The surface this antibody covers on its target, a DUF6894 domain-containing protein from Methylobacterium, is made of a loop rich in nonpolar side chains, the strands beside it, one face of a helix and a second loop farther along the chain. Every structure and effect described here is a prediction, and none rests on a binding measurement.

Target: MGARRYRFHCTDGRDAVFDLSGRLVQRERDLRGFAEQAARALMRGGDAHDAWVGWAVDVYDPLGRRRMTLPFADVPREGR

Starting Fv: VH: QVQLQQSGAELVRPGTSVKVSCKASGYTFTDYAMEWIKQRPGQGLEWIGVIYTDSGRANYNEKFRVKATLTADKSSSTAYMQLSSLTSDDSAVYFCARYPFDYWGQGTLVTVSA VL: DIVMTQAAPSVPVTPGESVSISCRSSKSLVRSEFFNELFWFLQRPGQSPQVLIYRISKRYSGVPDRFSGSGSGTAFTLRISRVEAEDVGVYYCMQNMFKPFTFGSGTRLEIK

Predicted structure:
């Protein structure tokens, strides 16, 4: 039950941003918080919000299995 | 002491394959992704792809997706890149580097000659 | 693919002076606390590239403080103050944000 290295790759199916470092995560319930951080890191760049249409965070475990997909559209916006 | 030791220079004929090795020591191999980079004179540096050494998954530059196959052997802490159907355009120095590019192999010269 | 343009193929410098090396991306790179966006490397003759700067402006461990990186959006700069003879080589920027990762064509630093 120790920390495991998950990877938070972002993609719209054509373009991708890879999480090459990965992140050590203690509990699987914490994955959503890290996925939201990854999505916000990209969306914070001031691009028009439609620039990220179709983008999602795909979360992979150390065995390469996809554990979760979080659409950028589902990420709560700060300060609403 | 982190070290990435690559296999020696290759002189090969067109249409054949070559497999370049990159042996890691001095760190936990599965903690770091391994990158592969091509350097040709006049073409600069090109990213070939990355292998996630814990899972064995790889992501490729689409330009190299058919040309290159990346693998990793955890038991020997060694990453491999196989180049297939060699042509003269494949003549280059090939580097392995662990992410975040803080350590690089010494490079492997591949020369494809008729 | 994102094109990384280093407009100057070489830059002559007198030792002790300062120099700036420019890099432009064809697409805006988003400054991030989660991903590494842009690296600067030095490749000395006959050697592998070595990392100098990551995340646009962060010096890698052991890199002298006379190297600094800056920029945002599409324009990035590596500044080298008090240039030394050991700084000779080719400097590359690389975007590491959008697949495929792409390098600039390189800028050779020469002592004049």
């Amino acid at each position: 039950m120790g920390a495991r290295r998950y990877r938070f790759h972002c993609t719209d199916g054509r373009d991708a941003v890879f999480d090459l470092s990965g992140r050590l995560v203690q509990r699987e319930r914490d994955l959503r918080g890290f996925a939201e951080q990854a999505a916000r890191a990209l969306m914070r760049g001031g691009d028009a919000h439609d620039a990220w249409v179709g983008w999602a965070v795909d979360v992979y475990d150390p065995l390469g299995r996809r554990r979760m997909t979080l659409p950028f559209a589902d990420v709560p916006r700060e300060g609403r | 002491q982190v070290q990435l030791q690559q296999s020696g220079a290759e002189l090969v004929r067109p249409g054949t394959s070559v497999k370049v090795s990159c042996k890691a020591s001095g760190y936990t191999f599965t903690d770091y992704a391994m990158e592969w980079i091509k350097q040709r004179p006049g073409q600069g540096l090109e990213w070939i792809g990355v292998i996630y050494t814990d899972s064995g998954r790889a992501n490729y530059n689409e330009k190299f997706r058919v040309k290159a196959t990346l693998t990793a052997d955890k038991s020997s802490s060694t990453a491999y890149m196989q180049l297939s159907s060699l042509t003269s355009d494949d003549s280059a120095v090939y580097f392995c580097a662990r992410y975040p590019f803080d350590y690089w192999g010494q490079g492997t010269l591949v020369t494809v000659s008729a | 693919d994102i094109v990384m343009t280093q407009a100057a193929p070489s830059v002559p410098v007198t030792p002790g002076e300062s120099v700036s090396i420019s890099c432009r991306s064809s697409k805006s790179l988003v400054r991030s606390e989660f991903f590494n966006e842009l690296f600067w490397f030095l490749q000395r003759p006959g050697q592998s590239p070595q990392v100098l700067i990551y995340r646009i402006s962060k010096r890698y461990s052991g890199v002298p403080d006379r190297f600094s990186g800056s920029g945002s959006g599409t324009a990035f700069t590596l500044r080298i103050s008090r240039v030394e003879a050991e700084d000779v080589g080719v400097y590359y920027c690389m975007q590491n944000m959008f697949k495929p990762f792409t390098f600039g064509s390189g800028t050779r630093l020469e002592i004049k």

Numbering is sequential along each chain. Binder residues carry the label VH or VL, and unlabelled residues belong to the target. Each variant is compared with the baseline, the best design so far, which at first is the starting Fv.

## Variant 1

What happens with VH D54L in CDR-H2 and VL F98W in CDR-L3?

Result: Predicted affinity is much lower. In the baseline, VH D54 forms a salt bridge with R7, and VL F98 rests against V17, W52 and W55. The variant cannot be placed reliably, so its contacts are unknown. Leucine has no charge to offer R7 and tryptophan needs more room, so either could be responsible.

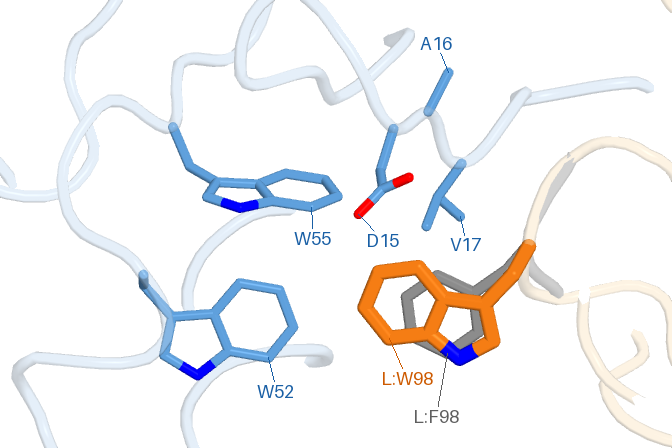
VL F98W laid onto the baseline pose near V17, W52 and W55, with the old side chain gray, the new one orange and target residues blue. Throughout, dashed lines are the polar contacts of just the one model drawn; only those that persist from model to model count as bonds in the text.

## Variant 2

Does VH D54L fare differently alongside VL V30L in CDR-L1?

Result: This pair is also predicted to be very harmful. VL V30 normally meets L42 and G45 on the helix, but the variant has no dependable binding position. Both variants so far remove the charge facing R7, which suggests that the salt bridge matters.

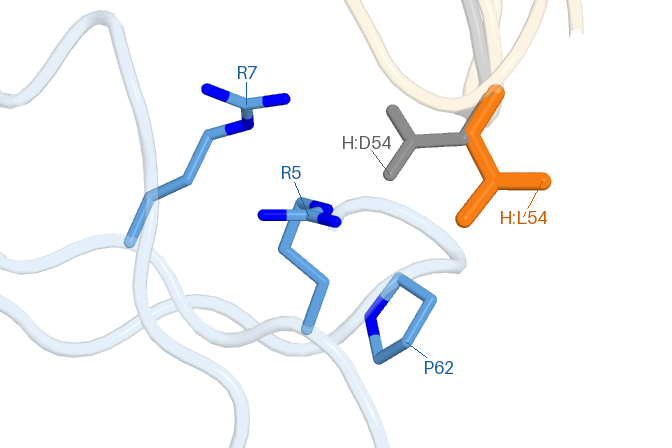
VH D54L laid onto the baseline pose near R5, R7 and P62.

## Variant 3

Suppose VL V30L comes with VH S55G in CDR-H2?

Result: Predicted affinity falls sharply. Baseline VH S55 makes a backbone-to-backbone hydrogen bond with P62 and leans on L63. Glycine could still form that bond, but its flexibility may loosen the turn presenting it. The variant's placement is too uncertain to check this.

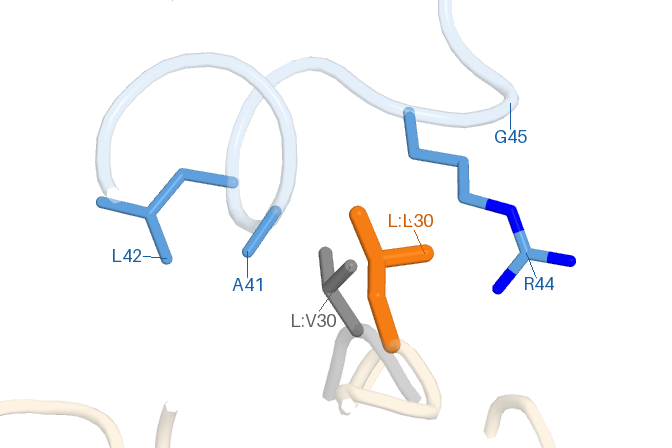
VL V30L near A41, L42, R44 and G45.

## Variant 4

And if VL V30L is paired with VH F101G in CDR-H3?

Result: The pair is predicted to be harmful, though less severely. VL L30 keeps G45 but loses L42, while VL F35 gains C10. Neither residue at VH 101 touches the target steadily, so any cost of losing that ring is probably indirect. Since a pose survives with VL L30, that leucine alone seems unlikely to explain variants 2 and 3.

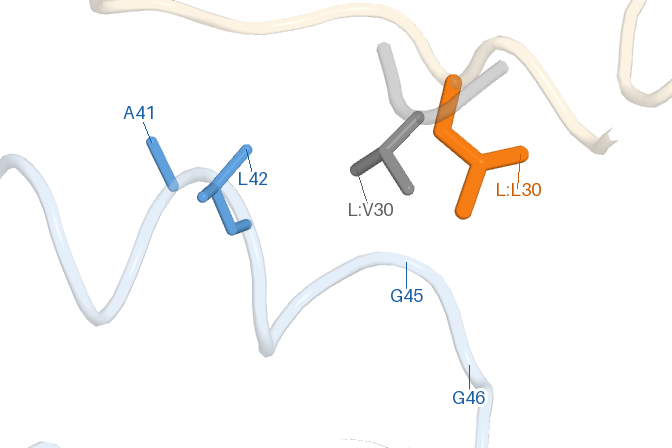
VL V30L beside A41, L42, G45 and G46.

## Variant 5

What follows from VH S55D together with VL F101Y in CDR-L3?

Result: Predicted affinity is far lower, and no trustworthy pose emerges. Aspartate brings charge to a position that lay against nonpolar L63. Tyrosine adds a hydroxyl to a ring that met F18 and L20. Burying either polar group without a partner could be costly.

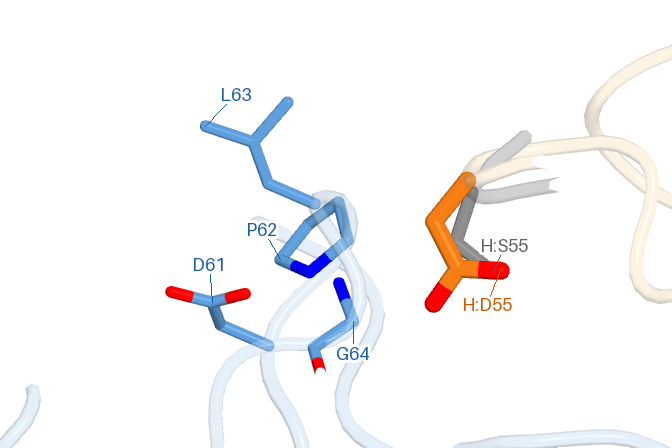
VH S55D laid onto the baseline pose near D61, P62, L63 and G64.

## Variant 6

How do two leucines fare, VH S55L and VL F35L in CDR-L1?

Result: They are predicted to be very harmful, leaving the binding geometry unresolved. Baseline VL F35 bridges loop and helix, touching V17, F18, D19, A38, A41 and L42. A smaller side chain may not span that space, while leucine at VH 55 may crowd the turn beside P62.

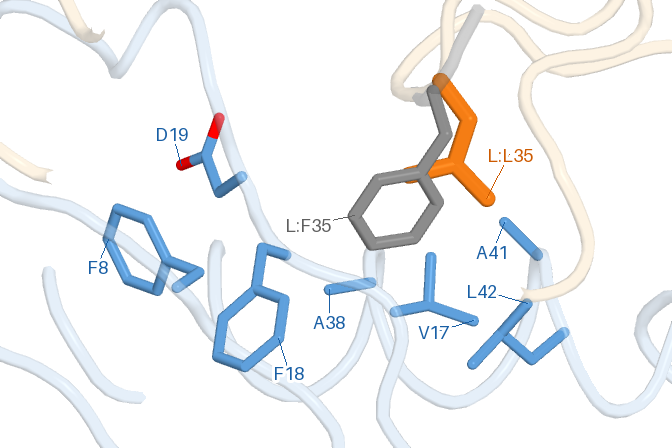
VL F35L among F8, V17, F18, D19, A38, A41 and L42.

## Variant 7

What about VH F101G with VL R31L in CDR-L1?

Result: Predicted affinity drops steeply, and the antibody finds no reliable position. VL R31 only grazes A41 in the baseline and VH F101 has no steady contact, so contacts do not explain the loss. These residues may instead support the antibody's own loops.

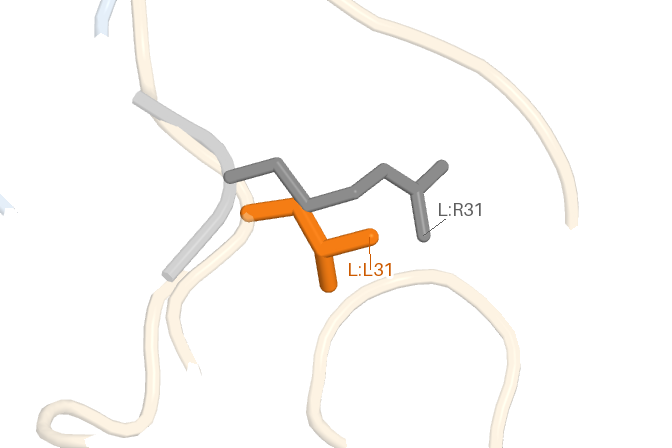
VL R31L, with no target residue close enough to be drawn.

## Variant 8

What do VH Y52A in CDR-H2 and VH Y99L in CDR-H3 do?

Result: Together they are predicted to be very harmful. In the baseline, VH Y52 covers R7, H9 and L20, and VH Y99 meets L20 and S21. The new arrangement is uncertain, but removing both rings plausibly strips away much of the packing around L20.

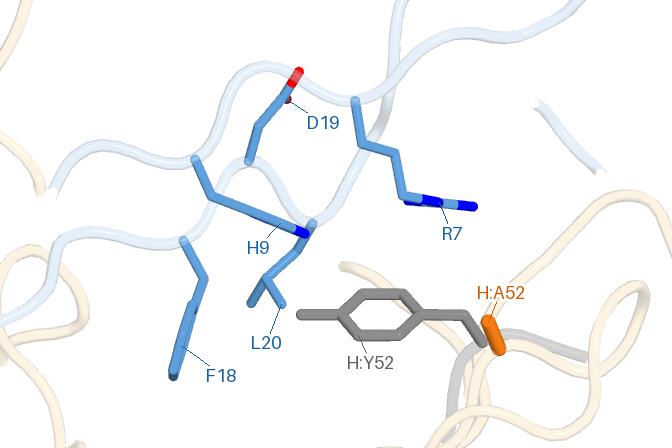
VH Y52A laid onto the baseline pose near R7, H9 and L20.

## Variant 9

Within CDR-H2, what comes of VH Y52R with VH R57S?

Result: Predicted affinity is much lower, with no convincing pose. Arginine at VH 52 would put positive charge near R7, inviting repulsion. Serine at VH 57 is probably too short to keep the old contacts with Y60 and G64, though their importance is unclear.

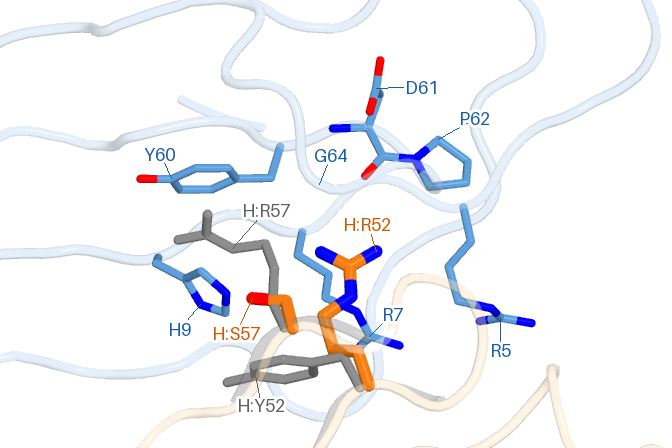
VH Y52R and VH R57S laid onto the baseline pose near R7, H9, Y60 and G64.

## Variant 10

How does VH Y99I combine with VL K99R in CDR-L3?

Result: The combination is predicted to be very harmful, and its contacts cannot be read with confidence. Baseline VL K99 touches A16 and F18 and hydrogen-bonds to A16 through its backbone, which arginine could also do. Suspicion therefore leans toward losing the VH Y99 ring from L20 and S21, although neither change is isolated.

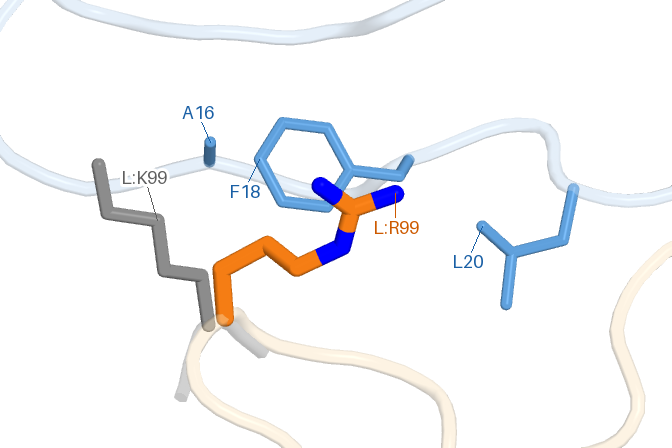
VL K99R laid onto the baseline pose near A16, F18 and L20.

## Variant 11

What if VH R57I accompanies VL V30Y?

Result: Predicted affinity is again far lower, without a settled pose. Tyrosine may be too large where valine sat close against L42 and G45. Isoleucine also replaces the long, charged side chain that reached Y60 and G64, so the cause remains open.

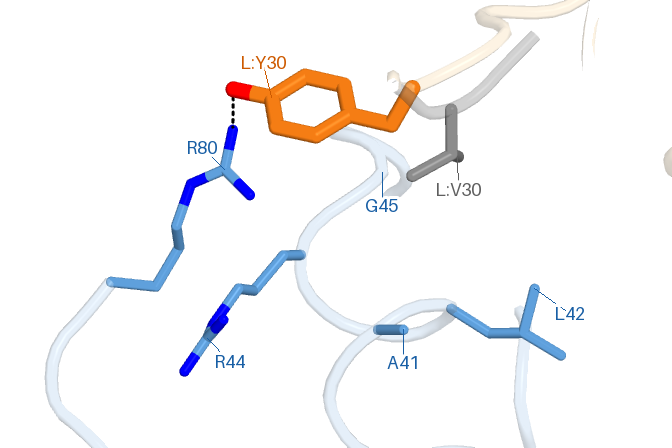
VL V30Y near A41, L42, R44, G45 and R80.

## Variant 12

What is the effect of VH Y52F with VL I56V in CDR-L2?

Result: The pair is predicted to be helpful and becomes the baseline. VH F52 keeps the tyrosine's contacts with R7, H9 and L20, so the hydroxyl appears dispensable. VL 56 has no steady target contact before or after. Shedding a partly buried hydroxyl could help, but the unchanged contacts do not explain the gain.

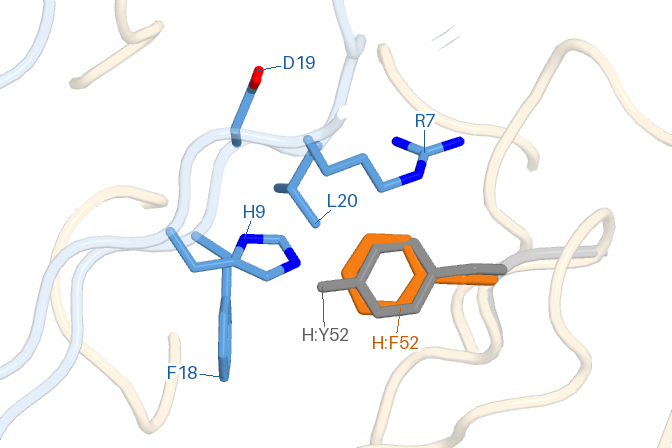
VH Y52F beside R7, H9 and L20.

## Variant 13

On this baseline, how do VH N59L in CDR-H2 and VL F34W in CDR-L1 fare?

Result: Predicted affinity is higher, and both changes are carried forward. VH L59 meets F18 as asparagine did, now with a nonpolar surface suited to the ring. VL W34 retains F8, R23, Q37 and A38, reaches the target's own F34 and hydrogen-bonds to D19, plausibly through its indole NH. VL S32 also gains A41.

Meanwhile VH V50 loses L20, VH F52 loses H9, and VL K99 loses its backbone bond to A16. The gains apparently outweigh these losses, though the credit cannot be divided between the changes.

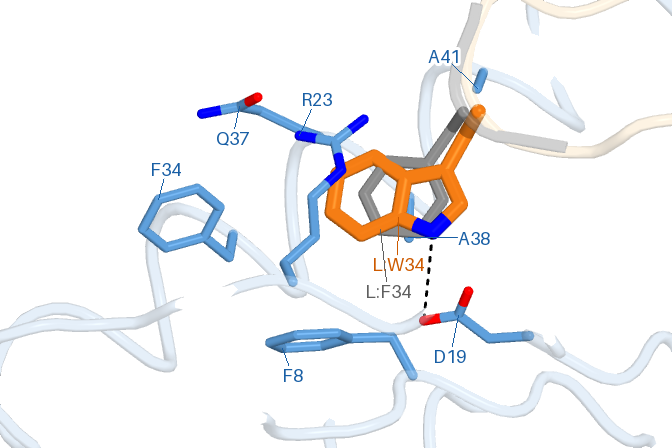
VL F34W among the target's F8, D19, R23, F34, Q37 and A38.

## Variant 14

What do two conservative changes, VH D54E and VL F101Y, bring?

Result: They are predicted to be very harmful, and the pose becomes unreliable. Glutamate keeps the charge, but its extra length may misalign the salt bridge with R7. VL F101 lies against L20 in this baseline, and tyrosine here also featured in variant 5, hinting that a hydroxyl is unwelcome.

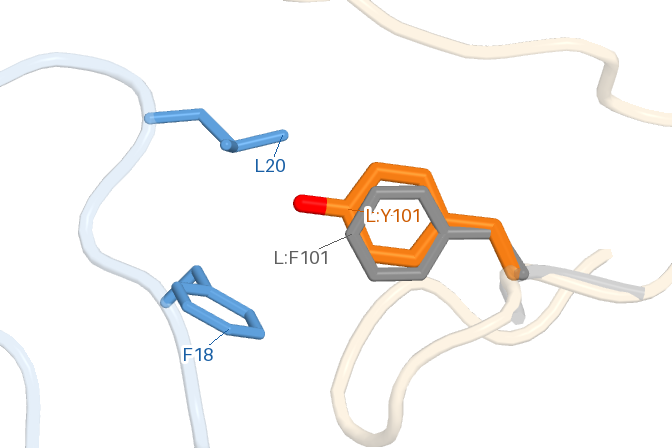
VL F101Y laid onto the baseline pose near F18 and L20.

## Variant 15

Within CDR-L1, what happens with VL W34E and VL F35T?

Result: Predicted affinity is much lower. VL E34 holds none of the tryptophan's contacts steadily, and its charge may be repelled by D19. VL T35 touches A41 and L42 but gives up C10, V17, F18 and D19. VH V50, VH F52 and VH R57 regain L20, H9 and Y60 respectively, which apparently cannot compensate for losing both rings.

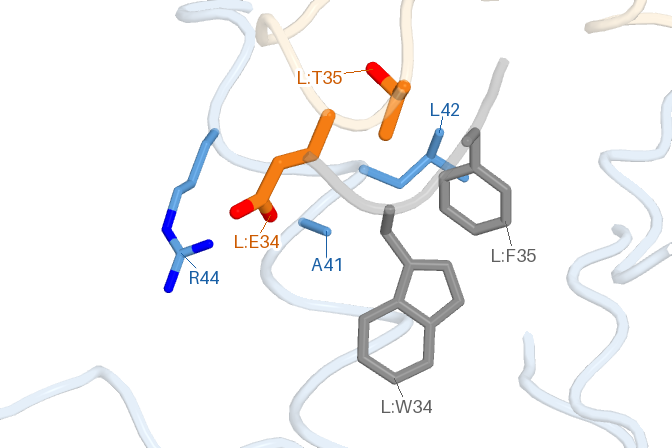
VL F35T and VL W34E near A41, L42 and R44, with the old binder laid onto the new pose.

## Variant 16

How does VH R57T work with VL F98W?

Result: This pair is predicted to be helpful and is kept. VH R57 only brushes G64 in the baseline, so little seems lost when threonine makes no steady contact. VL F98 by now touches just V17, whereas the larger tryptophan also reaches W55, a plausible source of the gain. In hindsight, this points toward VH D54L as the trouble in variant 1, although the baselines differ.

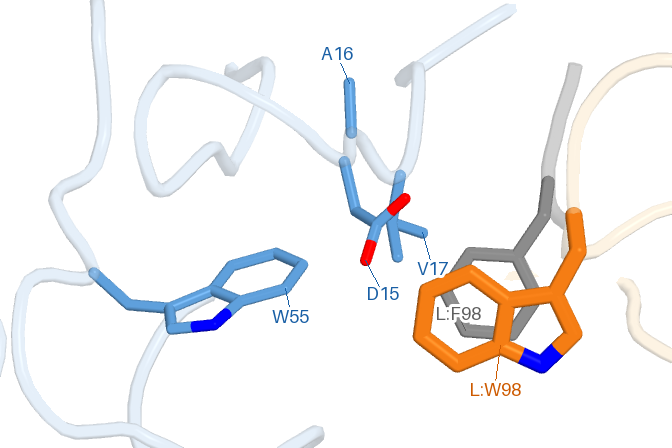
VL F98W beside D15, A16, V17 and W55.

## The resulting design

Variant 16 is the best overall, with a confidently modelled interface and much higher predicted affinity than the start. It carries VH Y52F, VH R57T, VH N59L, VL F34W, VL I56V and VL F98W.

Final Fv: VH: QVQLQQSGAELVRPGTSVKVSCKASGYTFTDYAMEWIKQRPGQGLEWIGVIFTDSGTALYNEKFRVKATLTADKSSSTAYMQLSSLTSDDSAVYFCARYPFDYWGQGTLVTVSA VL: DIVMTQAAPSVPVTPGESVSISCRSSKSLVRSEWFNELFWFLQRPGQSPQVLIYRVSKRYSGVPDRFSGSGSGTAFTLRISRVEAEDVGVYYCMQNMWKPFTFGSGTRLEIK

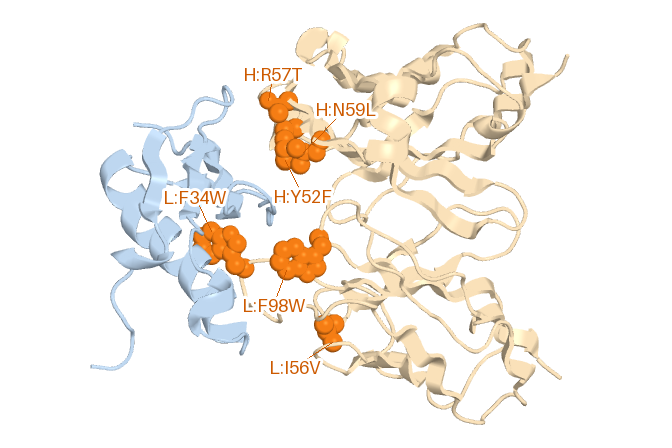
The final complex, with the target pale blue, the binder pale orange and side chains that differ from the start as orange spheres.

## What this target wants

Because every change comes in a pair, preferences at single positions are inferences. The predictions favor aromatic coverage of the loop from V17 to S21 and its surroundings. VL W34 spans strand and helix residues, VL F35 joins the loop to L42, and VL W98 links V17 with W55. VH F52, VH Y99 and VL F101 gather around L20, while nonpolar VH L59 meets F18.

At the edges, the predictions favor short side chains: aspartate at VH 54 for R7, serine at VH 55 beside P62 and L63, and valine at VL 30 against the helix. VH 57 appears to need no steady contact.

They argue against replacing the interface rings with smaller or charged residues, altering the aspartate facing R7, enlarging VL 30 or adding a hydroxyl at VL 101. Even residues with little target contact, such as VH F101 and VL R31, appear safer left in place.